# Editing a minibinder against an NADH-quinone oxidoreductase

The surface covered by the binder had two parts: a β-sheet with an exposed edge strand, and a neighbouring helical face rich in hydrophobic side chains. Charged residues bordered both. The target was NADH-quinone oxidoreductase from Candidatus Bipolaricaulota bacterium, possibly just one domain of it.

Target sequence: MKSSTFREELSGRFGWKLGETEEKETRLYITPNPEIFEDLVEVIYEENRGRLATISCLDEEETFRLLYHFALDEHEIMVTIKLPLEKDDNPSTKTIARKIPGAEWIEREIREMFGIDFEDHPAKKRLLKAESLDDEDYPFRKNFEVEDLGGE

Starting binder: SEEAERRLREELEALLEALEELLEEDGGGSVYVRIYPNPDGRYSLLVLVSPKPELVEEVEEIIDKMVDAVDDYYKSQ

Computed backbone of the complex, before any changes:
């Protein structure tokens, strides 16, 4: 599998801290020890020219699960970092927006919708579209329609 | 290109509809999808979902397809 070569490289680099992995032919899923999260992103983004395709978030019963999707063109794989966060008073993780500017807006919206704090985020102001919503509410709604694509 | 953007939008809308249908039939769940312009003029996708535990794998599969659609669009530029 194309994903196996990269997984083995990461396992050599991070050892047991790489955490749980799952492979498909061209996909690699990683649930890392949180302490290596920033280093893992650096390896994928800076050292292997990974492109952040998107961030998604699953709102589960006991956890939020952040999914960071990176396309690695030279390896011909998609790498998904799964980062579970417990739903306690202040769920938080480290921002990736200082390394990856494309993440800045995505993380701000996730914060506003779910109340997840992205530590050291480069901007604390609300999104322009979010200013049309109640600032103190986390405007996640169950069973609602898609907002306009493109947001423009 | 405008045609590529239209095809991406149509594909994402179809995948969103599939996701909504999946969640609705099992008695609930929520989905929120949004597309952002990045500072460099490209697009990012946001997908937020509140699935029941038994649906998580199917939800992740649909999310993966949405990610592929965005990546295919990027590669076509």
């Amino acid at each position: 599998m194309k994903s196996s070569t990269f997984r083995e490289e990461l396992s050599g680099r991070f050892g047991w801290k790489l955490g749980e992995t799952e492979e498909k032919e061209t996909r690699l899923y990683i649930t890392p020890n949180p302490e290596i999260f920033e280093d893992l992103v650096e390896v994928i983004y800076e050292e292997n020219r990974g492109r952040l395709a998107t961030i998604s978030c699953l709102d589960e019963e006991e956890t939020f699960r952040l999914l960071y999707h990176f396309a690695l063109d030279e390896h011909e794989i998609m790498v998904t970092i799964k980062l579970p966060l417990e739903k306690d008073d202040n769920p938080s993780t480290k921002t990736i927006a200082r390394k990856i500017p494309g993440a800045e807006w995505i993380e701000r919206e996730i914060r506003e919708m779910f109340g997840i704090d992205f530590e050291d985020h480069p901007a604390k102001k609300r999104l322009l579209k979010a200013e049309s919503l109640d600032d103190e509410d986390y405007p996640f709604r169950k069973n609602f329609e898609v907002e306009d694509l493109g947001g423009e | 290109s405008e045609e590529a953007e239209r095809r991406l939008r149509e594909e994402l809308e179809a995948l969103l509809e599939a996701l909504e249908e999946l969640l609705e039939e099992d008695g609930g769940g929520s989905v929120y999808v949004r597309i952002y312009p990045n500072p460099d003029g490209r697009y990012s996708l946001l997908v937020l979902v509140s699935p029941k535990p038994e649906l998580v794998e199917e939800v992740e599969e649909i999310i993966d397809k949405m990610v592929d659609a965005v990546d295919d669009y990027y590669k076509s530029q």

The 77-residue binder had two helices and two strands, with its second strand along the target's sheet edge and its second helix across the sheet. Every structure here was computed, and each effect reflects a predicted rating of the interface, not a measurement. All edits were to the binder, and each variant was compared with the parent sequence, the best design up to that point.

## D71N

D71, on the second helix, formed a salt bridge with target R51 and rested on M78, but lay near the like-charged D73. With asparagine there, the ranking was essentially unchanged, and the edit was dropped. N71 kept M78 and hydrogen-bonded to R51 in a shifted pose. Removing the charge may have given up an attraction and a repulsion together.

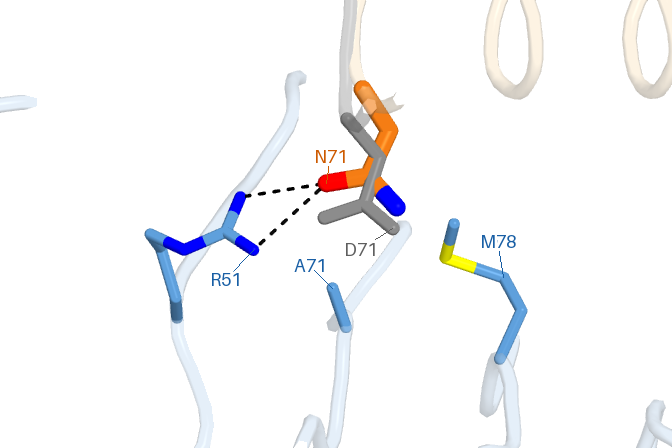
D71N is shown with target R51, A71 and M78; in close-ups, the old side chain is gray, the new one orange and the target blue. Dashes in these pictures mark polar contacts in a single prediction; the discussion ignores those that don't recur across predictions.

## P51H

P51, on the second strand, only grazed target L58 and D59. The histidine variant was predicted to bind better and became the parent sequence. The pose shifted, and H51 packed against target L58 and E60 while making a backbone hydrogen bond with D59. Proline has no backbone NH, so replacing it probably let the strands pair further.

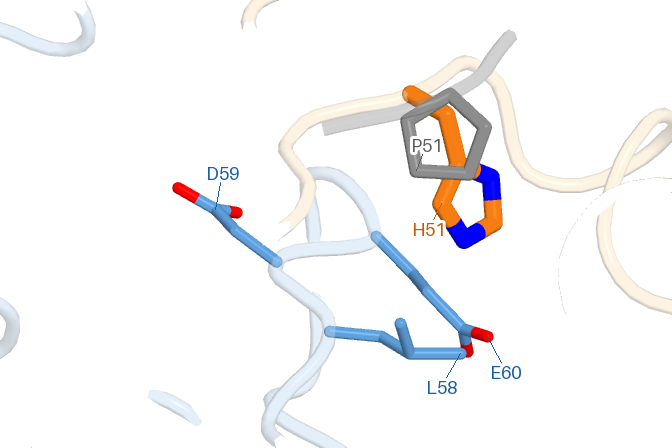
P51H is shown with target L58, D59 and E60.

## S44G and K52M

S44, on the second strand, lay against target I106, while K52, in a loop, hardly reached target E61. This pair ranked lower and was discarded. G44 had no lasting contact. M52 met target L58, D59 and E60, but binder L45, S50 and H51 each lost packing. Glycine may have loosened the strand, or methionine may have displaced its neighbours.

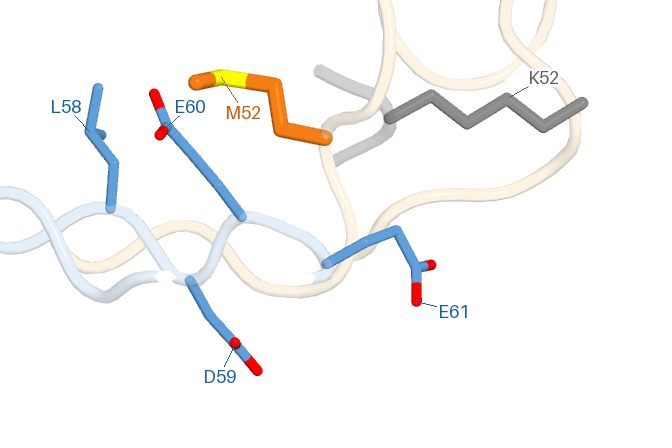
K52M is shown with target L58, D59, E60 and E61.

## L48E

L48, midway along the second strand, nestled against target C57, M113 and F114. Glutamate was expected to hurt, so leucine stayed. E48 still reached M113 and F114 but lost C57. The likely cost was stripping water from a carboxylate in a hydrophobic patch with no compensating charge.

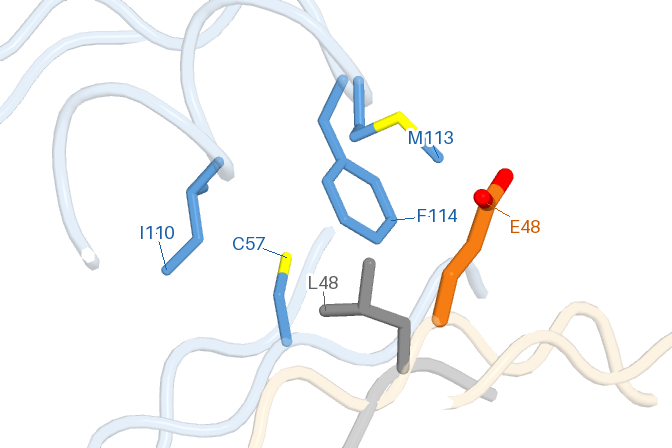
L48E is shown with target C57, I110, M113 and F114.

## I35M and S50R

I35, on the first strand, had no persistent target contact in the parent sequence, and S50, on the second, touched target D59. Together the edits ranked higher, and both were carried forward. M35 made no lasting contact either, whereas R50 formed a salt bridge with D59. In the shifted pose, binder L45 and V47 gained backbone hydrogen bonds with target I55. The charge pair and fuller strand pairing were plausible causes, though neither edit was tested alone.

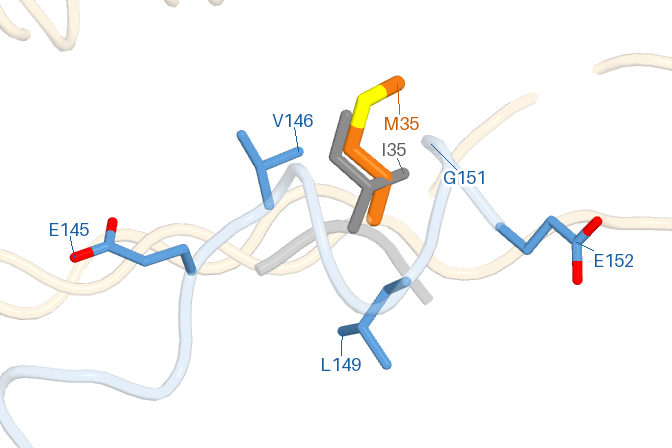
I35M is shown with target E145, V146, L149, G151 and E152.

## Y32V and V33I

On the first strand, Y32 packed against and hydrogen-bonded to target E109, while V33 had no regular partner. Predicted binding was worse, and neither edit was kept. V32 only brushed target M113, I33 gained nothing, and binder L45 lost its backbone bond with target I55. Valine may have been too short to reach the target's helix, or the extra bulk at 33 may have disturbed the strand.

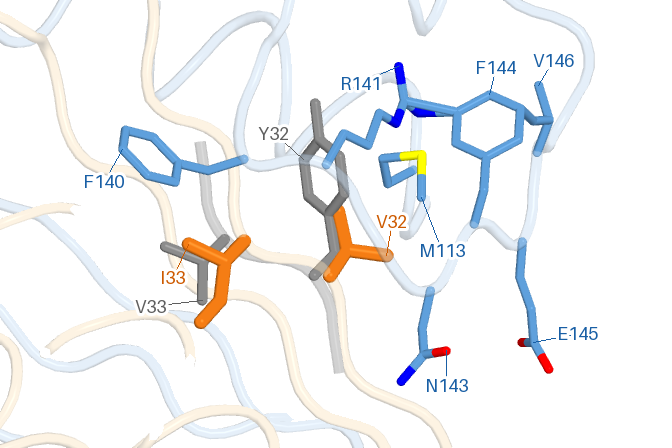
Y32V and V33I are shown with target M113, F140, R141 and N143 to V146.

## D68W

D68, on the second helix, formed a salt bridge with target R27. The tryptophan variant ranked below the parent sequence and was set aside. W68 lay against R27, but ring packing apparently did not make up for the lost charge pair.

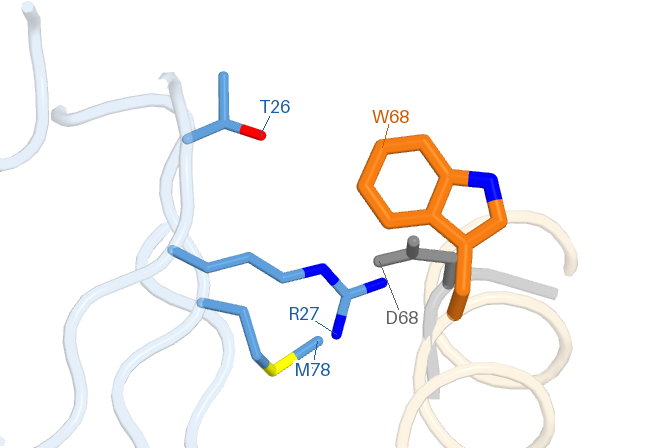
D68W is shown with target T26, R27 and M78.

## Y32M, N38Q and L48V

Y32 still engaged target E109, N38 on the same strand had no stable contact, and L48 sat against target C57, M113 and F114. The combination was expected to help and became the new parent sequence. M32 packed on M113, Q38 hydrogen-bonded to the backbone of target G102, and V48 retained only F114. Methionine, longer than the valine tried earlier, may have covered what the smaller residue at 48 left open. No single edit could be credited, but tyrosine's bond to E109 was evidently dispensable.

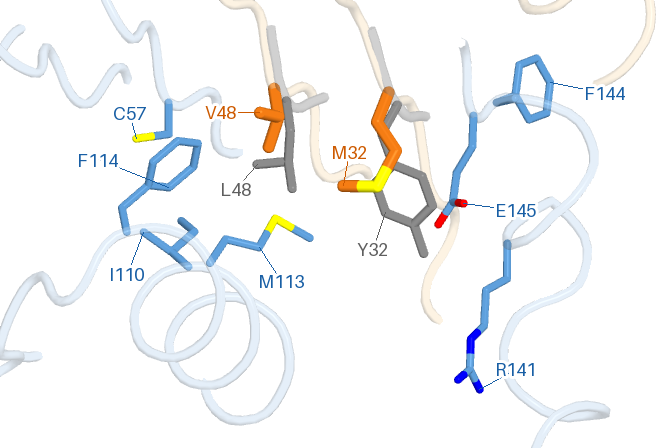
Y32M and L48V are shown with target C57, I110, M113, F114, R141, F144 and E145.

## E24D and E60M

Binder E24, on the first helix, had no sustained target contact, while binder E60, on the second, formed salt bridges with target R65 and K82. The edits made no clear difference to the ranking and were dropped. D24 stayed out of the interface, and M60 settled on target L67 as the pose shifted. Hydrophobic packing may have offset the lost salt bridges.

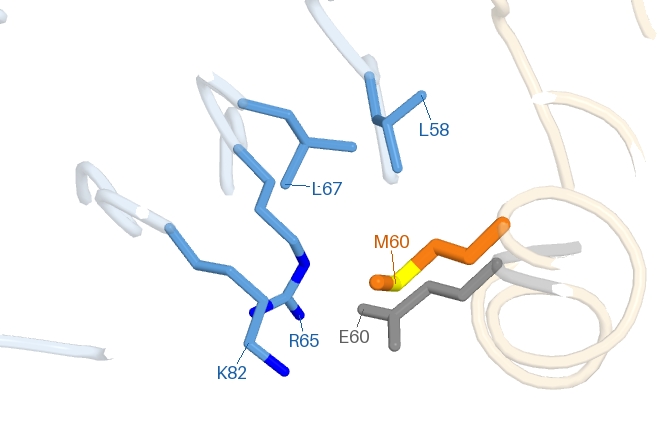
E60M is shown with target L58, R65, L67 and K82.

## S44I

In this parent sequence, S44 hydrogen-bonded to the backbone of target L52. Isoleucine was predicted to bind better and was retained. I44 packed against target L52, G102 and I106, while binder R42 took up a hydrogen bond to the L52 backbone. A β-branched side chain suits a strand, and this one probably fitted the hydrophobic space between the target's sheet and helix.

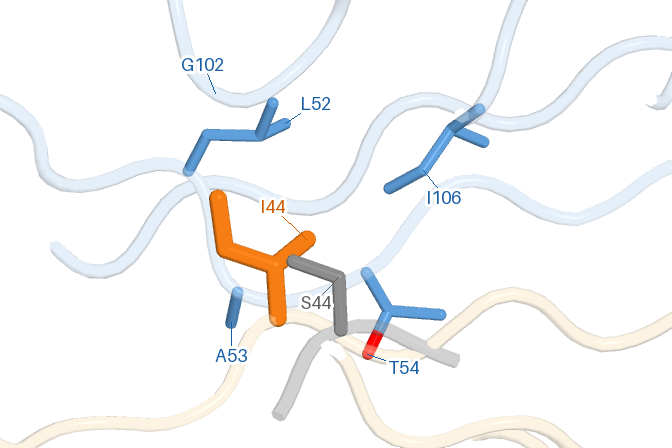
S44I is shown with target L52, A53, T54, G102 and I106.

## V33M, L45F and V56E

V33 now touched target F144. L45 paired through its backbone with target A53 and I55 and rested on T54, while V56, on the second helix, skimmed target L58, E60 and R65. The three edits together were expected to hurt and went no further. M33 lost F144, although F45 kept leucine's contacts. E56 gained a salt bridge with R65 but sat near target E60. Lost packing or repulsion between acids could have been responsible.

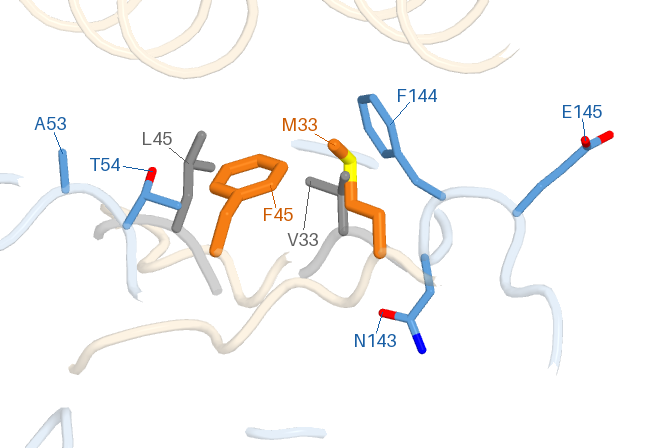
L45F and V33M are shown with target A53, T54, N143, F144 and E145.

## R34K, I44N and V67A

R34, on the first strand, formed a salt bridge with target E109. I44 contacted target L52, G102 and I106, and V67, on the second helix, covered T54, H69 and M78. This variant ranked about level with the parent sequence, which stayed in place. K34 bridged to both target E109 and E145, while N44 kept only L52 and A67 lost T54. The added charge pair may have balanced the reduced packing.

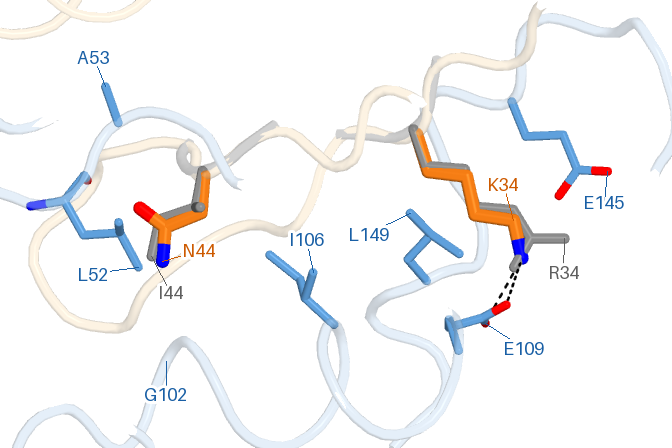
I44N and R34K are shown with target L52, A53, G102, I106, E109, E145 and L149.

## V47N and Y74N

V47 paired with the backbone of target I55 and C57 and touched S56, while Y74, on the second helix, leaned on target R51. Predicted binding was much the same, and the edits were not adopted. N47 preserved the pairing and added a hydrogen bond to S56, while N74 scarcely reached R51. The backbone bonds at 47 probably mattered more than its side chain.

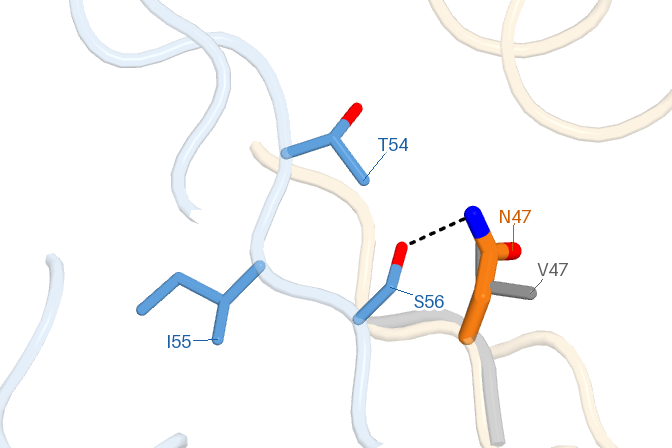
V47N is shown with target T54, I55 and S56.

## Y36F and I44F

Y36, on the first strand, packed against target W105 and I106 and hydrogen-bonded to E109; I44 met target L52, G102 and I106. The double phenylalanine variant ranked lower and was rejected. Both rings kept the old packing and extended it, F36 to target E147 and L149 and F44 to I100. However, the hydrogen bond to E109 disappeared, as did binder R42's bond to L52. The missing hydroxyl or crowding at 44 may have outweighed the extra contact.

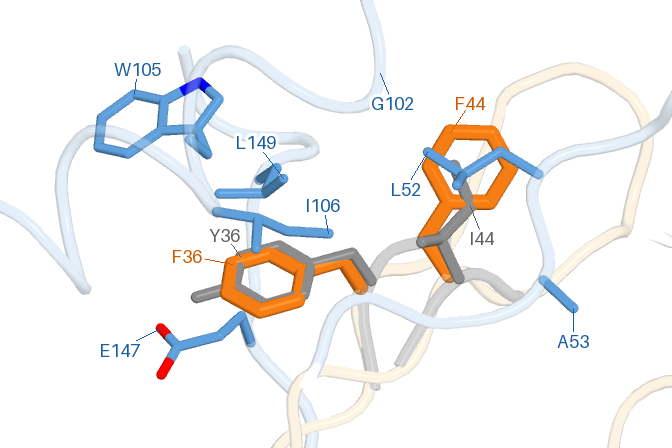
I44F and Y36F are shown with target L52, A53, G102, W105, I106, E147 and L149.

## L16F

L16, on the first helix, rested against target F144. Phenylalanine was expected neither to help nor to hurt, and leucine remained. F16 had no consistent target contact, but binder E13 moved against F144, suggesting a peripheral contact that was easily replaced.

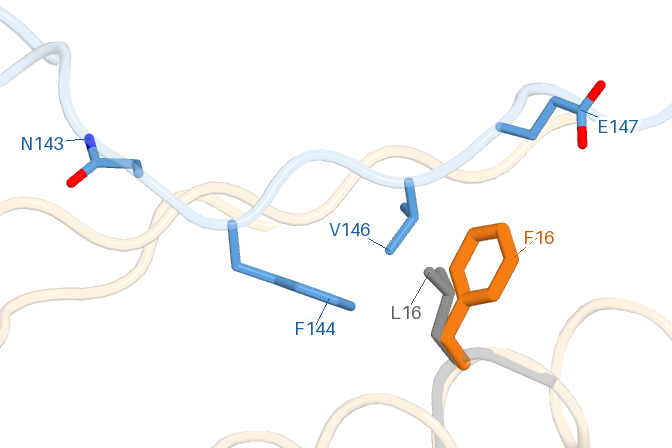
L16F is shown with target N143, F144, V146 and E147.

## I63L

I63, on the second helix, packed against target S56. Its isomer left the ranking about where it was and was not kept. The pose shifted and L63 met target L58 instead, so either hydrophobic shape seemed to suit this part of the sheet.

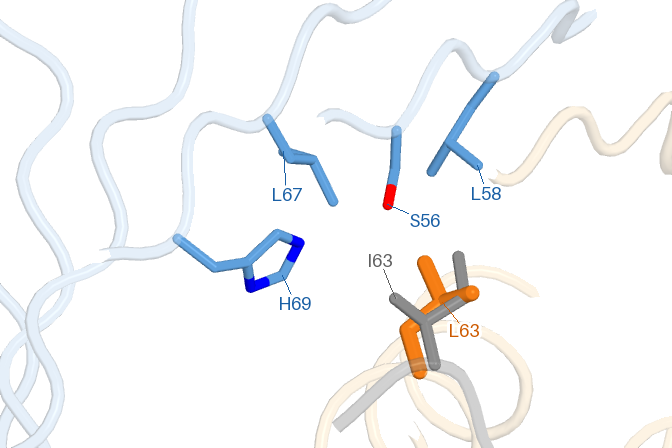
I63L is shown with target S56, L58, L67 and H69.

## D71Y

D71 still paired with target R51, touched M78 and lay close to D73. Tyrosine brought no appreciable change in predicted binding, so aspartate stayed. Y71 packed on target A71, D73 and M78 and hydrogen-bonded to D73. As with asparagine, losing the salt bridge appeared tolerable when the repulsion went too.

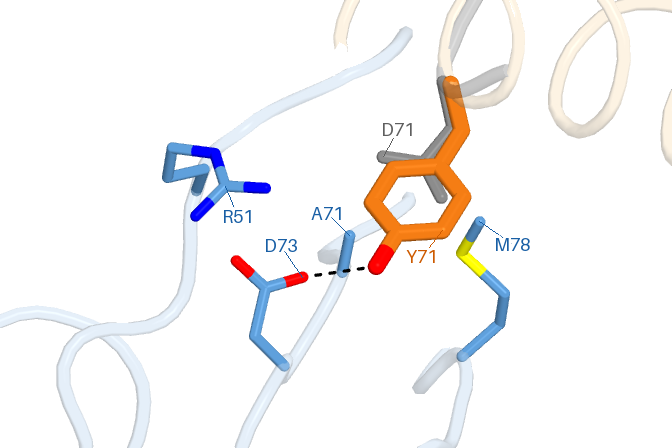
D71Y is shown with target R51, A71, D73 and M78.

## The resulting design

The best design overall was the S44I variant, which also carried Y32M, I35M, N38Q, L48V, S50R and P51H. It ranked far higher than the starting binder, and its interface was predicted with confidence.

Final binder: SEEAERRLREELEALLEALEELLEEDGGGSVMVRMYPQPDGRYILLVVVRHKPELVEEVEEIIDKMVDAVDDYYKSQ

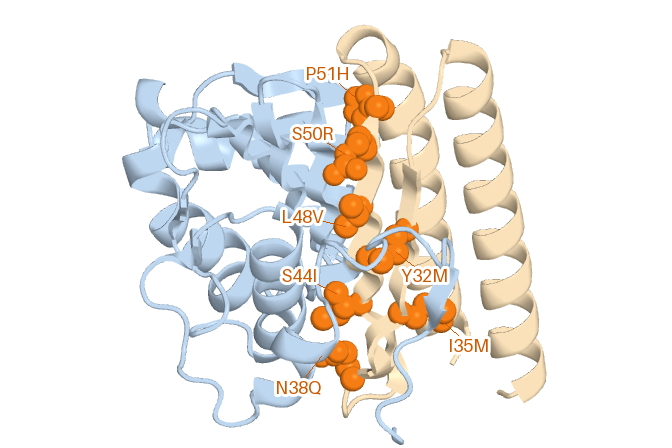
The final complex is shown with the target pale blue, the binder pale orange and side chains that differ from the start as orange spheres.

## What this target wants from a binder

The predictions favored an extended strand pairing, with binder positions 45, 47, 49 and 51 bonding to the target backbone from A53 to D59. Histidine was preferred to proline at 51, and arginine at 50, facing target D59, belonged to a higher-ranking pair of edits.

Toward the target's helical face, they favored hydrophobic side chains of moderate size: isoleucine at 44, leucine at 46, valine or leucine at 48 and, in combination with other edits, methionine at 32. The best design also kept Y36 and a positive charge at 34, both facing target E109. Across the sheet, it placed hydrophobic residues at 63 and 67 and acids at 64 and 68 beside target R27. Positions 16, 63 and 71 tolerated the substitutions tried.

The clearest things to avoid were an acid at 48 and trading the salt bridge at 68 for aromatic bulk. Glycine or phenylalanine at 44, valine at 32, phenylalanine at 36 and larger residues at 33 appeared only in lower-ranking combinations, so the predictions argued against them less firmly.